Shaping a nanobody against a crAss001_48 related protein

The target is a crAss001_48 related protein from Pantoea, or possibly one domain of it.

Target sequence: MPNKEIPAHIQRMHEESNELNDKIVKLETFILRNPFFKGLDENKQRLMRQQHDAMQTYSTILSERISLESLA

Starting nanobody: QVQLQESGGGLVQAGGSLRLSCAASGYTSSILREGWYRQAPGKEREFVAAINFTGNTFYADSVKGRFTISRDNAKNTVYLQMNSLKPEDTAVYYCAAVSRGGGLSEYWGQGTQVTVSS

Structure prediction before any mutation:
Amino acid sequence: MPNKEIPAHIQRMHEESNELNDKIVKLETFILRNPFFKGLDENKQRLMRQQHDAMQTYSTILSERISLESLA
Amino acid sequence: QVQLQESGGGLVQAGGSLRLSCAASGYTSSILREGWYRQAPGKEREFVAAINFTGNTFYADSVKGRFTISRDNAKNTVYLQMNSLKPEDTAVYYCAAVSRGGGLSEYWGQGTQVTVSS
Repeated sequence: MPNKEIPAHIQRMHEESNELNDKIVKLETFILRNPFFKGLDENKQRLMRQQHDAMQTYSTILSERISLESLA
Repeated sequence: QVQLQESGGGLVQAGGSLRLSCAASGYTSSILREGWYRQAPGKEREFVAAINFTGNTFYADSVKGRFTISRDNAKNTVYLQMNSLKPEDTAVYYCAAVSRGGGLSEYWGQGTQVTVSS
């Protein structure tokens, strides 16, 4: 068994997941803690929350795909 | 509603180890991320480590290689293993969680003191 080698496609999935989650945390931090967020109009606030929800769903699915590929 | 309860703080000699626990209760299925922050006297609260419900982990540069965050889903508990402790790690450690709902919400524990003696 390869000791630390991860198949290239699984490695790419991990890299994708890391990048996505970094972006999720940045958007989330802005929504939760940046005072400029509450100064945005309601439509912008709603869309940013919806964007966060979509990114989280993507992250969840990607994580499940990584788990499935790692069992094969 | 999410409630968070920290435990595991205490006094330890420099170079020693502690493991903090954060048990979550309430609507825990809505938790997206849990993590640890710390605040030393006279300083601003700073990020230490976090873990997403998908398992991705994040660490402040000052603790990378020394602290490890992990989660036990069966117990709804997140752990912070702190090794090679230094006097500058002395602080109150707070557990925090980000929860999904109709919008995002953040919940905090009451904090647990960690004191590292030289």

The site is helical. It includes the target's Asn21, Val25, Glu28, Leu32 and Arg33 in one stretch, and His52, Asp53, Gln56, Thr60 and Ser63 in another. Numbering is sequential along each chain, with no antibody scheme applied. All structures, and all verdicts on binding, come from computation rather than measurement. Each trial makes one replacement in the nanobody and is compared with the incumbent, the best design so far.

Q: What does Phe58Val do in CDR2?

A: It is predicted to be helpful, and the variant becomes the incumbent. Phe58 lies against the target's Asn21 and Val25, whereas valine only grazes Val25. Lost contact does not explain a gain, though a smaller side chain may let the surrounding surfaces settle together.

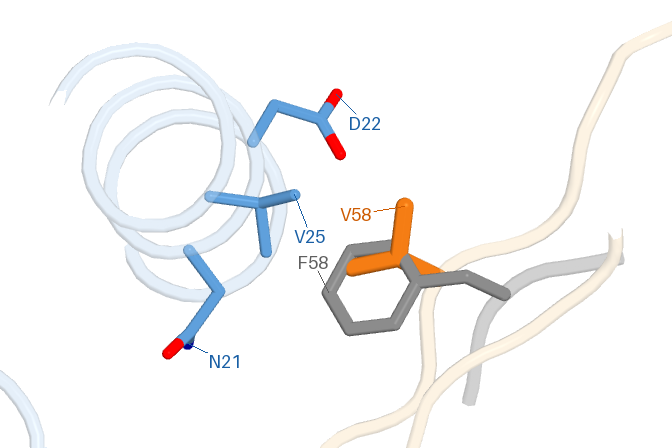
Phe58Val beside the target's Asn21, Asp22 and Val25, with the old side chain gray, the new one orange and target residues blue. Only one of the repeated predictions is pictured each time, with dashes for its possible hydrogen bonds; the text counts only contacts that most of the models share.

Q: How does Arg100Met fare in CDR3?

A: The prediction is that it is harmful. Arg100 only brushes the target's Gln56 in the incumbent, yet with methionine the complex cannot be modelled confidently. In the starting design this arginine forms a salt bridge with the target's Asp53, so its positive charge may matter.

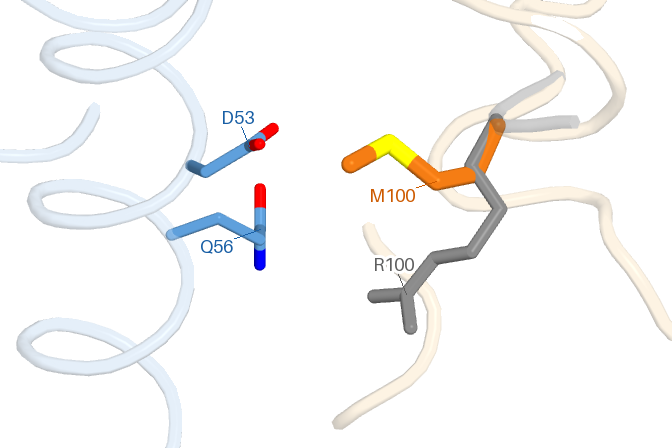
Arg100Met with the target's Asp53 and Gln56.

Q: What comes of Glu106Met, also in CDR3?

A: This replacement is predicted to be very helpful and is carried forward. Glu106 rests on the target's Leu32 and forms a salt bridge with its Arg33. Methionine gives up the bridge and packs against both, suggesting that the leucine and the arginine's hydrocarbon stem suit a nonpolar partner.

Elsewhere, the nanobody's Phe47 gains contact with the target's Val25, and Val58 with its Asp22. The target's Arg33 loses a hydrogen bond from the nanobody's Tyr37 and now sits near the like charge of the nanobody's Arg45.

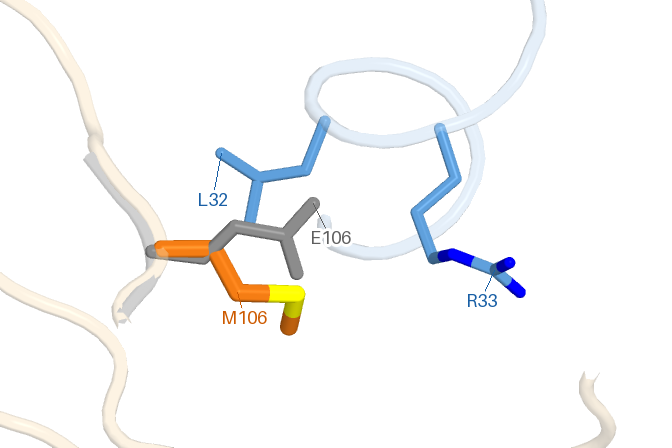
Glu106Met with the target's Leu32 and Arg33.

Q: What happens with Val58Lys?

A: It is predicted to be very harmful. Val58 by now nestles against the target's Asn21, Asp22 and Val25. Lysine trades that packing for a salt bridge with Asp22, while the nanobody's Phe47 loses Val25 and its Arg33 stops packing against the target's Glu28. The charge pair apparently cannot repay the lost fit.

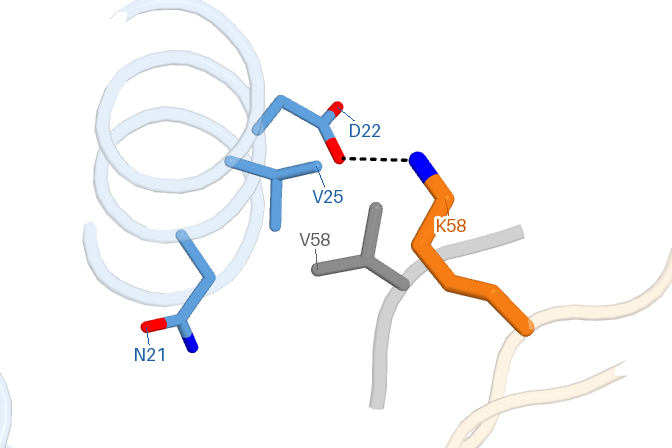
Val58Lys with the target's Asn21, Asp22 and Val25.

Q: And Val58Pro?

A: Proline here is predicted to be strongly harmful. Of valine's partners it keeps only the target's Val25, which the nanobody's Arg33 stops touching. Contacts made by the nanobody's Thr54 and Asn56 also shift, so proline may distort the CDR2 backbone.

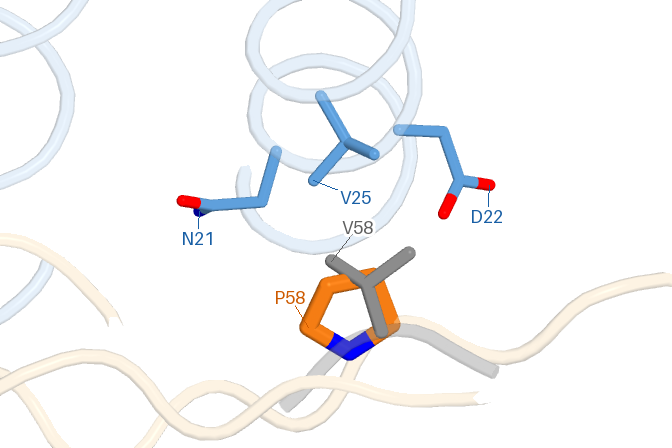
Val58Pro with the target's Asn21, Asp22 and Val25.

Q: What is the effect of Asn56Gln in CDR2?

A: The longer amide is predicted to be harmful. Asn56 hydrogen-bonds to the target's Ser17, Ser59 and Ser63 and leans on Asn21. Glutamine keeps all but the Ser63 bond, suggesting that asparagine's length better matches this serine cluster.

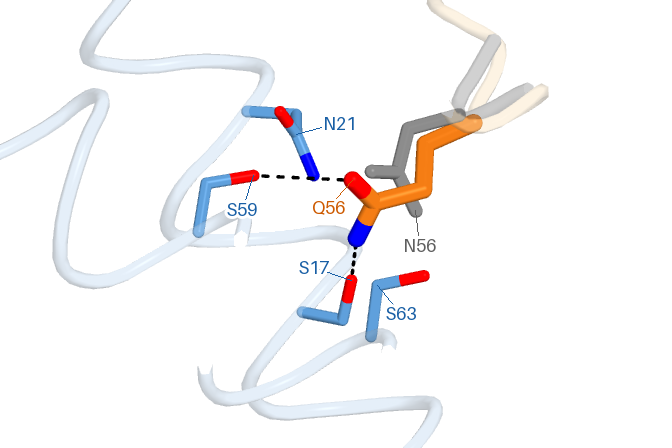
Asn56Gln with the target's Ser17, Asn21, Ser59 and Ser63.

Q: How does Gly103Ser turn out in CDR3?

A: It is predicted to be harmless but no improvement, so glycine stays. Gly103 just skims the target's Arg49, and serine makes no lasting contact. The position seems peripheral to the interface.

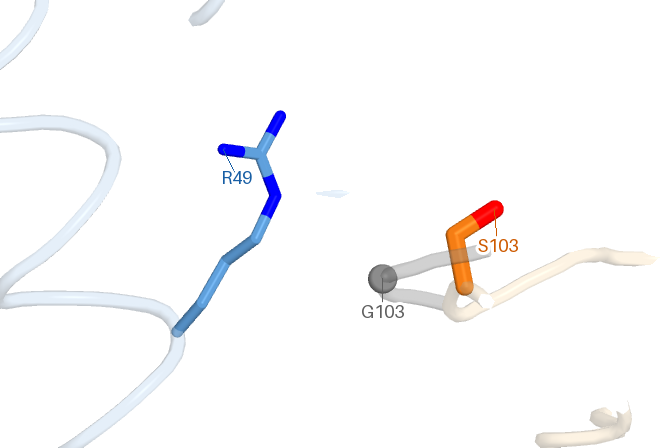
Gly103Ser with the target's Arg49.

Q: What about Leu32Arg in the nanobody's CDR1?

A: This one is predicted to be harmful. The leucine lightly touches the target's His52 and Gln56, and arginine grazes only Gln56. The nanobody's Phe53 also loses its packing with the target's Thr60, as does Leu104 with the target's Ile31, so the long charged side chain may unsettle neighboring loops.

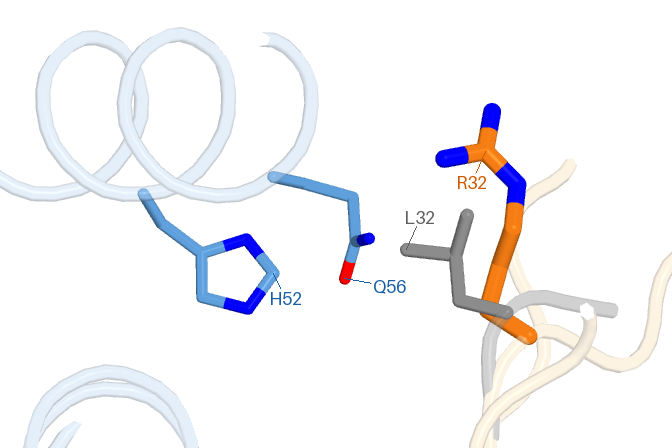
Leu32Arg with the target's His52 and Gln56.

Q: What does Leu32Asp do at the same position?

A: Aspartate is predicted to be harmful. It loses leucine's light contacts with the target's His52 and Gln56 and finds no stable partner. Since both charges do worse than leucine, a nonpolar side chain may be preferred.

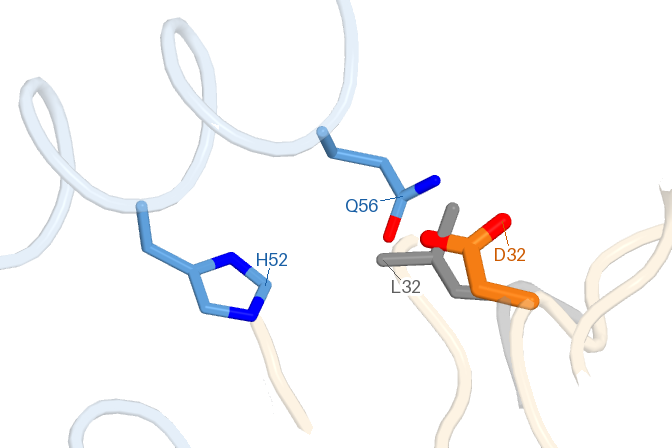
Leu32Asp with the target's His52 and Gln56.

Q: What follows from Phe53Tyr in CDR2?

A: The added hydroxyl is predicted to be harmless, with no gain, and phenylalanine is kept. Both rings lie against the target's Gln56. Tyrosine swaps packing on the target's Thr60 for a hydrogen bond to it, apparently an even exchange.

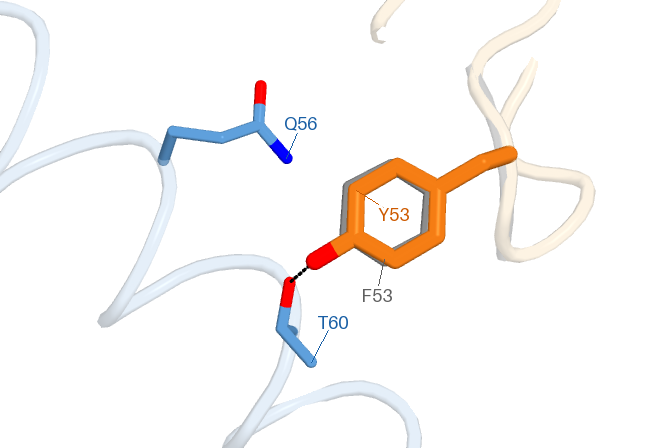
Phe53Tyr with the target's Gln56 and Thr60.

Q: How does Arg33Asn fare in the nanobody's CDR1?

A: It is predicted to be severely harmful. The arginine packs against the target's Val25 and Glu28, forms a salt bridge with Glu28 and hydrogen-bonds to Gln56. Asparagine yields no reliable model of the complex, probably because it lacks both the reach and the charge.

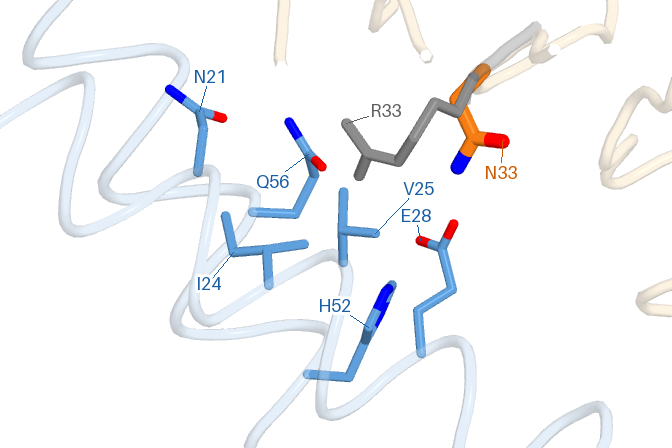
Arg33Asn laid onto the earlier design's pose, with the target's Val25, Glu28 and Gln56 among the residues drawn.

Q: What does Ser99Ala do in CDR3?

A: Removing this hydroxyl is predicted to be harmful. Neither residue touches the target consistently, so the contacts offer no explanation. Serine might help hold the loop's shape.

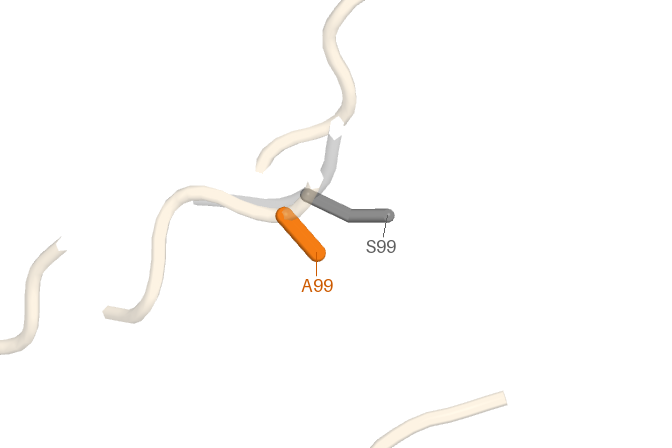
Ser99Ala, with no target residue close enough to be drawn.

Q: What comes of Leu32Tyr in the nanobody?

A: Tyrosine is predicted to be harmful. It packs against the target's His52 and Gln56, which leucine only brushes, and adds a hydrogen bond to Gln56. These richer contacts do not explain the loss. Taken with arginine and aspartate, the result suggests that leucine's moderate size and nonpolar character both count.

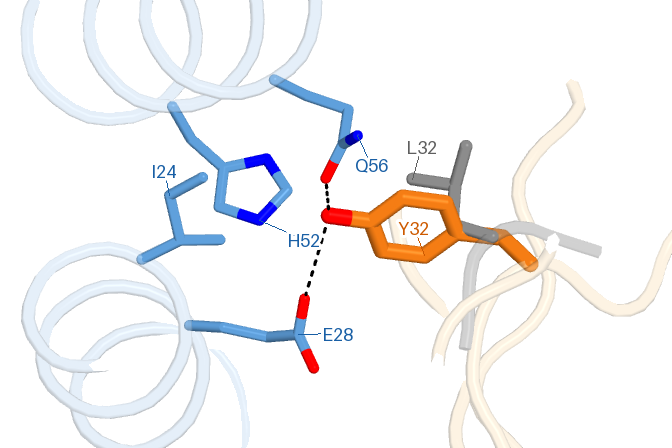
Leu32Tyr with the target's Ile24, Glu28, His52 and Gln56.

Q: What happens with Leu104Asp in CDR3?

A: The prediction is that it is very harmful. Leu104 sits against the target's Ile31, Leu32 and His52, and with aspartate no dependable binding arrangement emerges. A carboxylate on this largely hydrophobic patch would have to shed water with little in return.

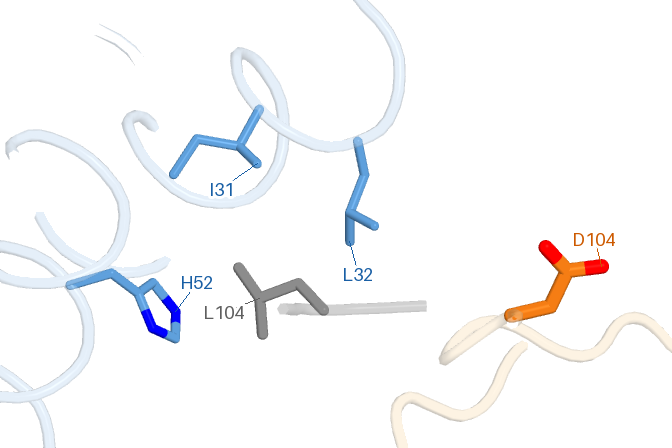
Leu104Asp laid onto the earlier design's pose, with the target's Ile31, Leu32 and His52.

Q: What about Arg33Tyr in the nanobody?

A: It is predicted to be highly harmful. Arginine's contacts with the target's Val25, Glu28 and Gln56 give way to a complex that cannot be placed with confidence. Tyrosine offers bulk but, like asparagine, no positive charge, which points to the salt bridge with Glu28 as important.

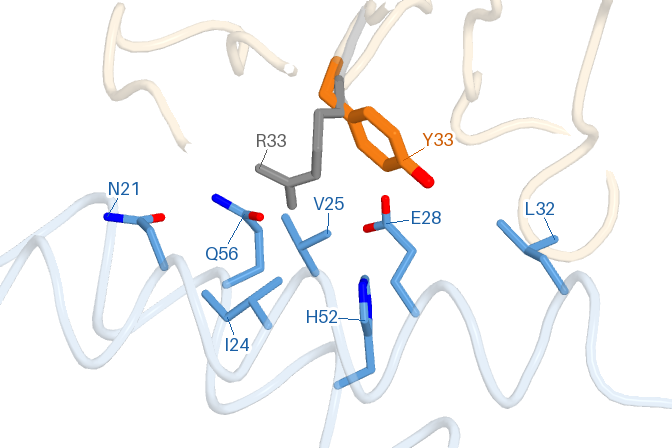
Arg33Tyr laid onto the earlier design's pose, with the target's Val25, Glu28 and Gln56 among the residues drawn.

Q: How does Asn52Asp turn out in CDR2?

A: It is predicted to be helpful and joins the incumbent. Asn52 makes only glancing contact with the target's Asn21, Gln56 and Ser59, while aspartate hydrogen-bonds to Gln56. A carboxylate is a strong acceptor, and this bond may outweigh the one lost between the nanobody's Asn56 and the target's Ser17.

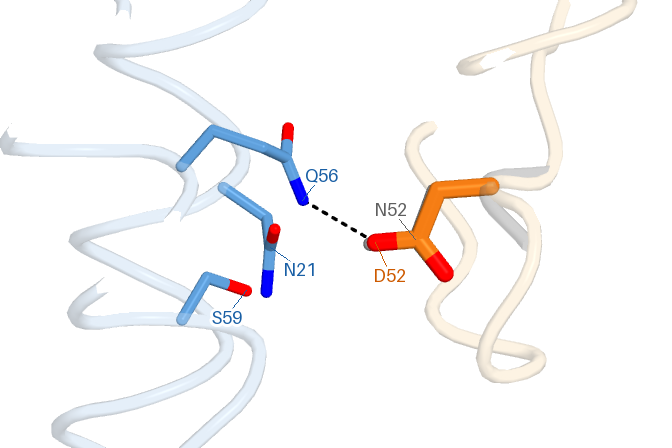
Asn52Asp with the target's Asn21, Gln56 and Ser59.

The best design overall is Asn52Asp + Phe58Val + Glu106Met. It is predicted to bind far better than the starting nanobody, with a confidently modelled interface.

Final nanobody: QVQLQESGGGLVQAGGSLRLSCAASGYTSSILREGWYRQAPGKEREFVAAIDFTGNTVYADSVKGRFTISRDNAKNTVYLQMNSLKPEDTAVYYCAAVSRGGGLSMYWGQGTQVTVSS

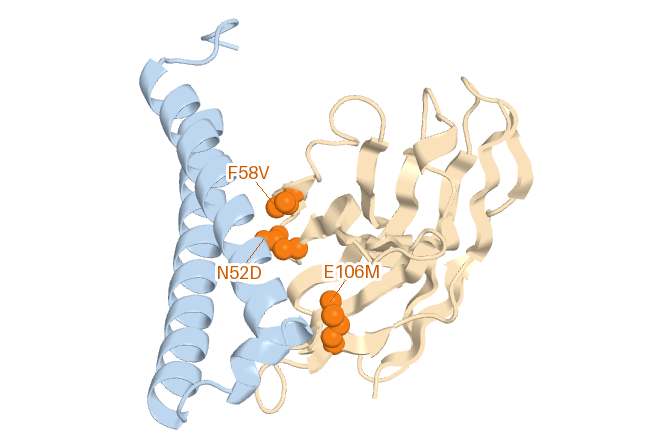
The whole final complex, with the target pale blue, the nanobody pale orange and the side chains that differ from the start as orange spheres.

For this target, the predictions favor a binder with arginine at position 33 to meet the target's Glu28, and nonpolar side chains, Leu104 and Met106, around the target's Leu32. In CDR2 they favor a compact valine at 58 against the target's Val25, aspartate at 52 to accept a bond from its Gln56, and asparagine at 56 beside its serines. Either phenylalanine or tyrosine serves at 53. The nanobody's Leu32, Ser99 and Arg100 are best kept, and Arg100 again pairs with the target's Asp53 in the final model.

The predictions argue against losing the positive charge at binder position 33, placing an acid at 104, or putting lysine or proline at 58. They also discourage chasing polar contacts for their own sake: the new salt bridge at 58 and the new hydrogen bond at 32 both come with weaker predicted binding, while giving up the salt bridge at 106 accompanies the one large gain.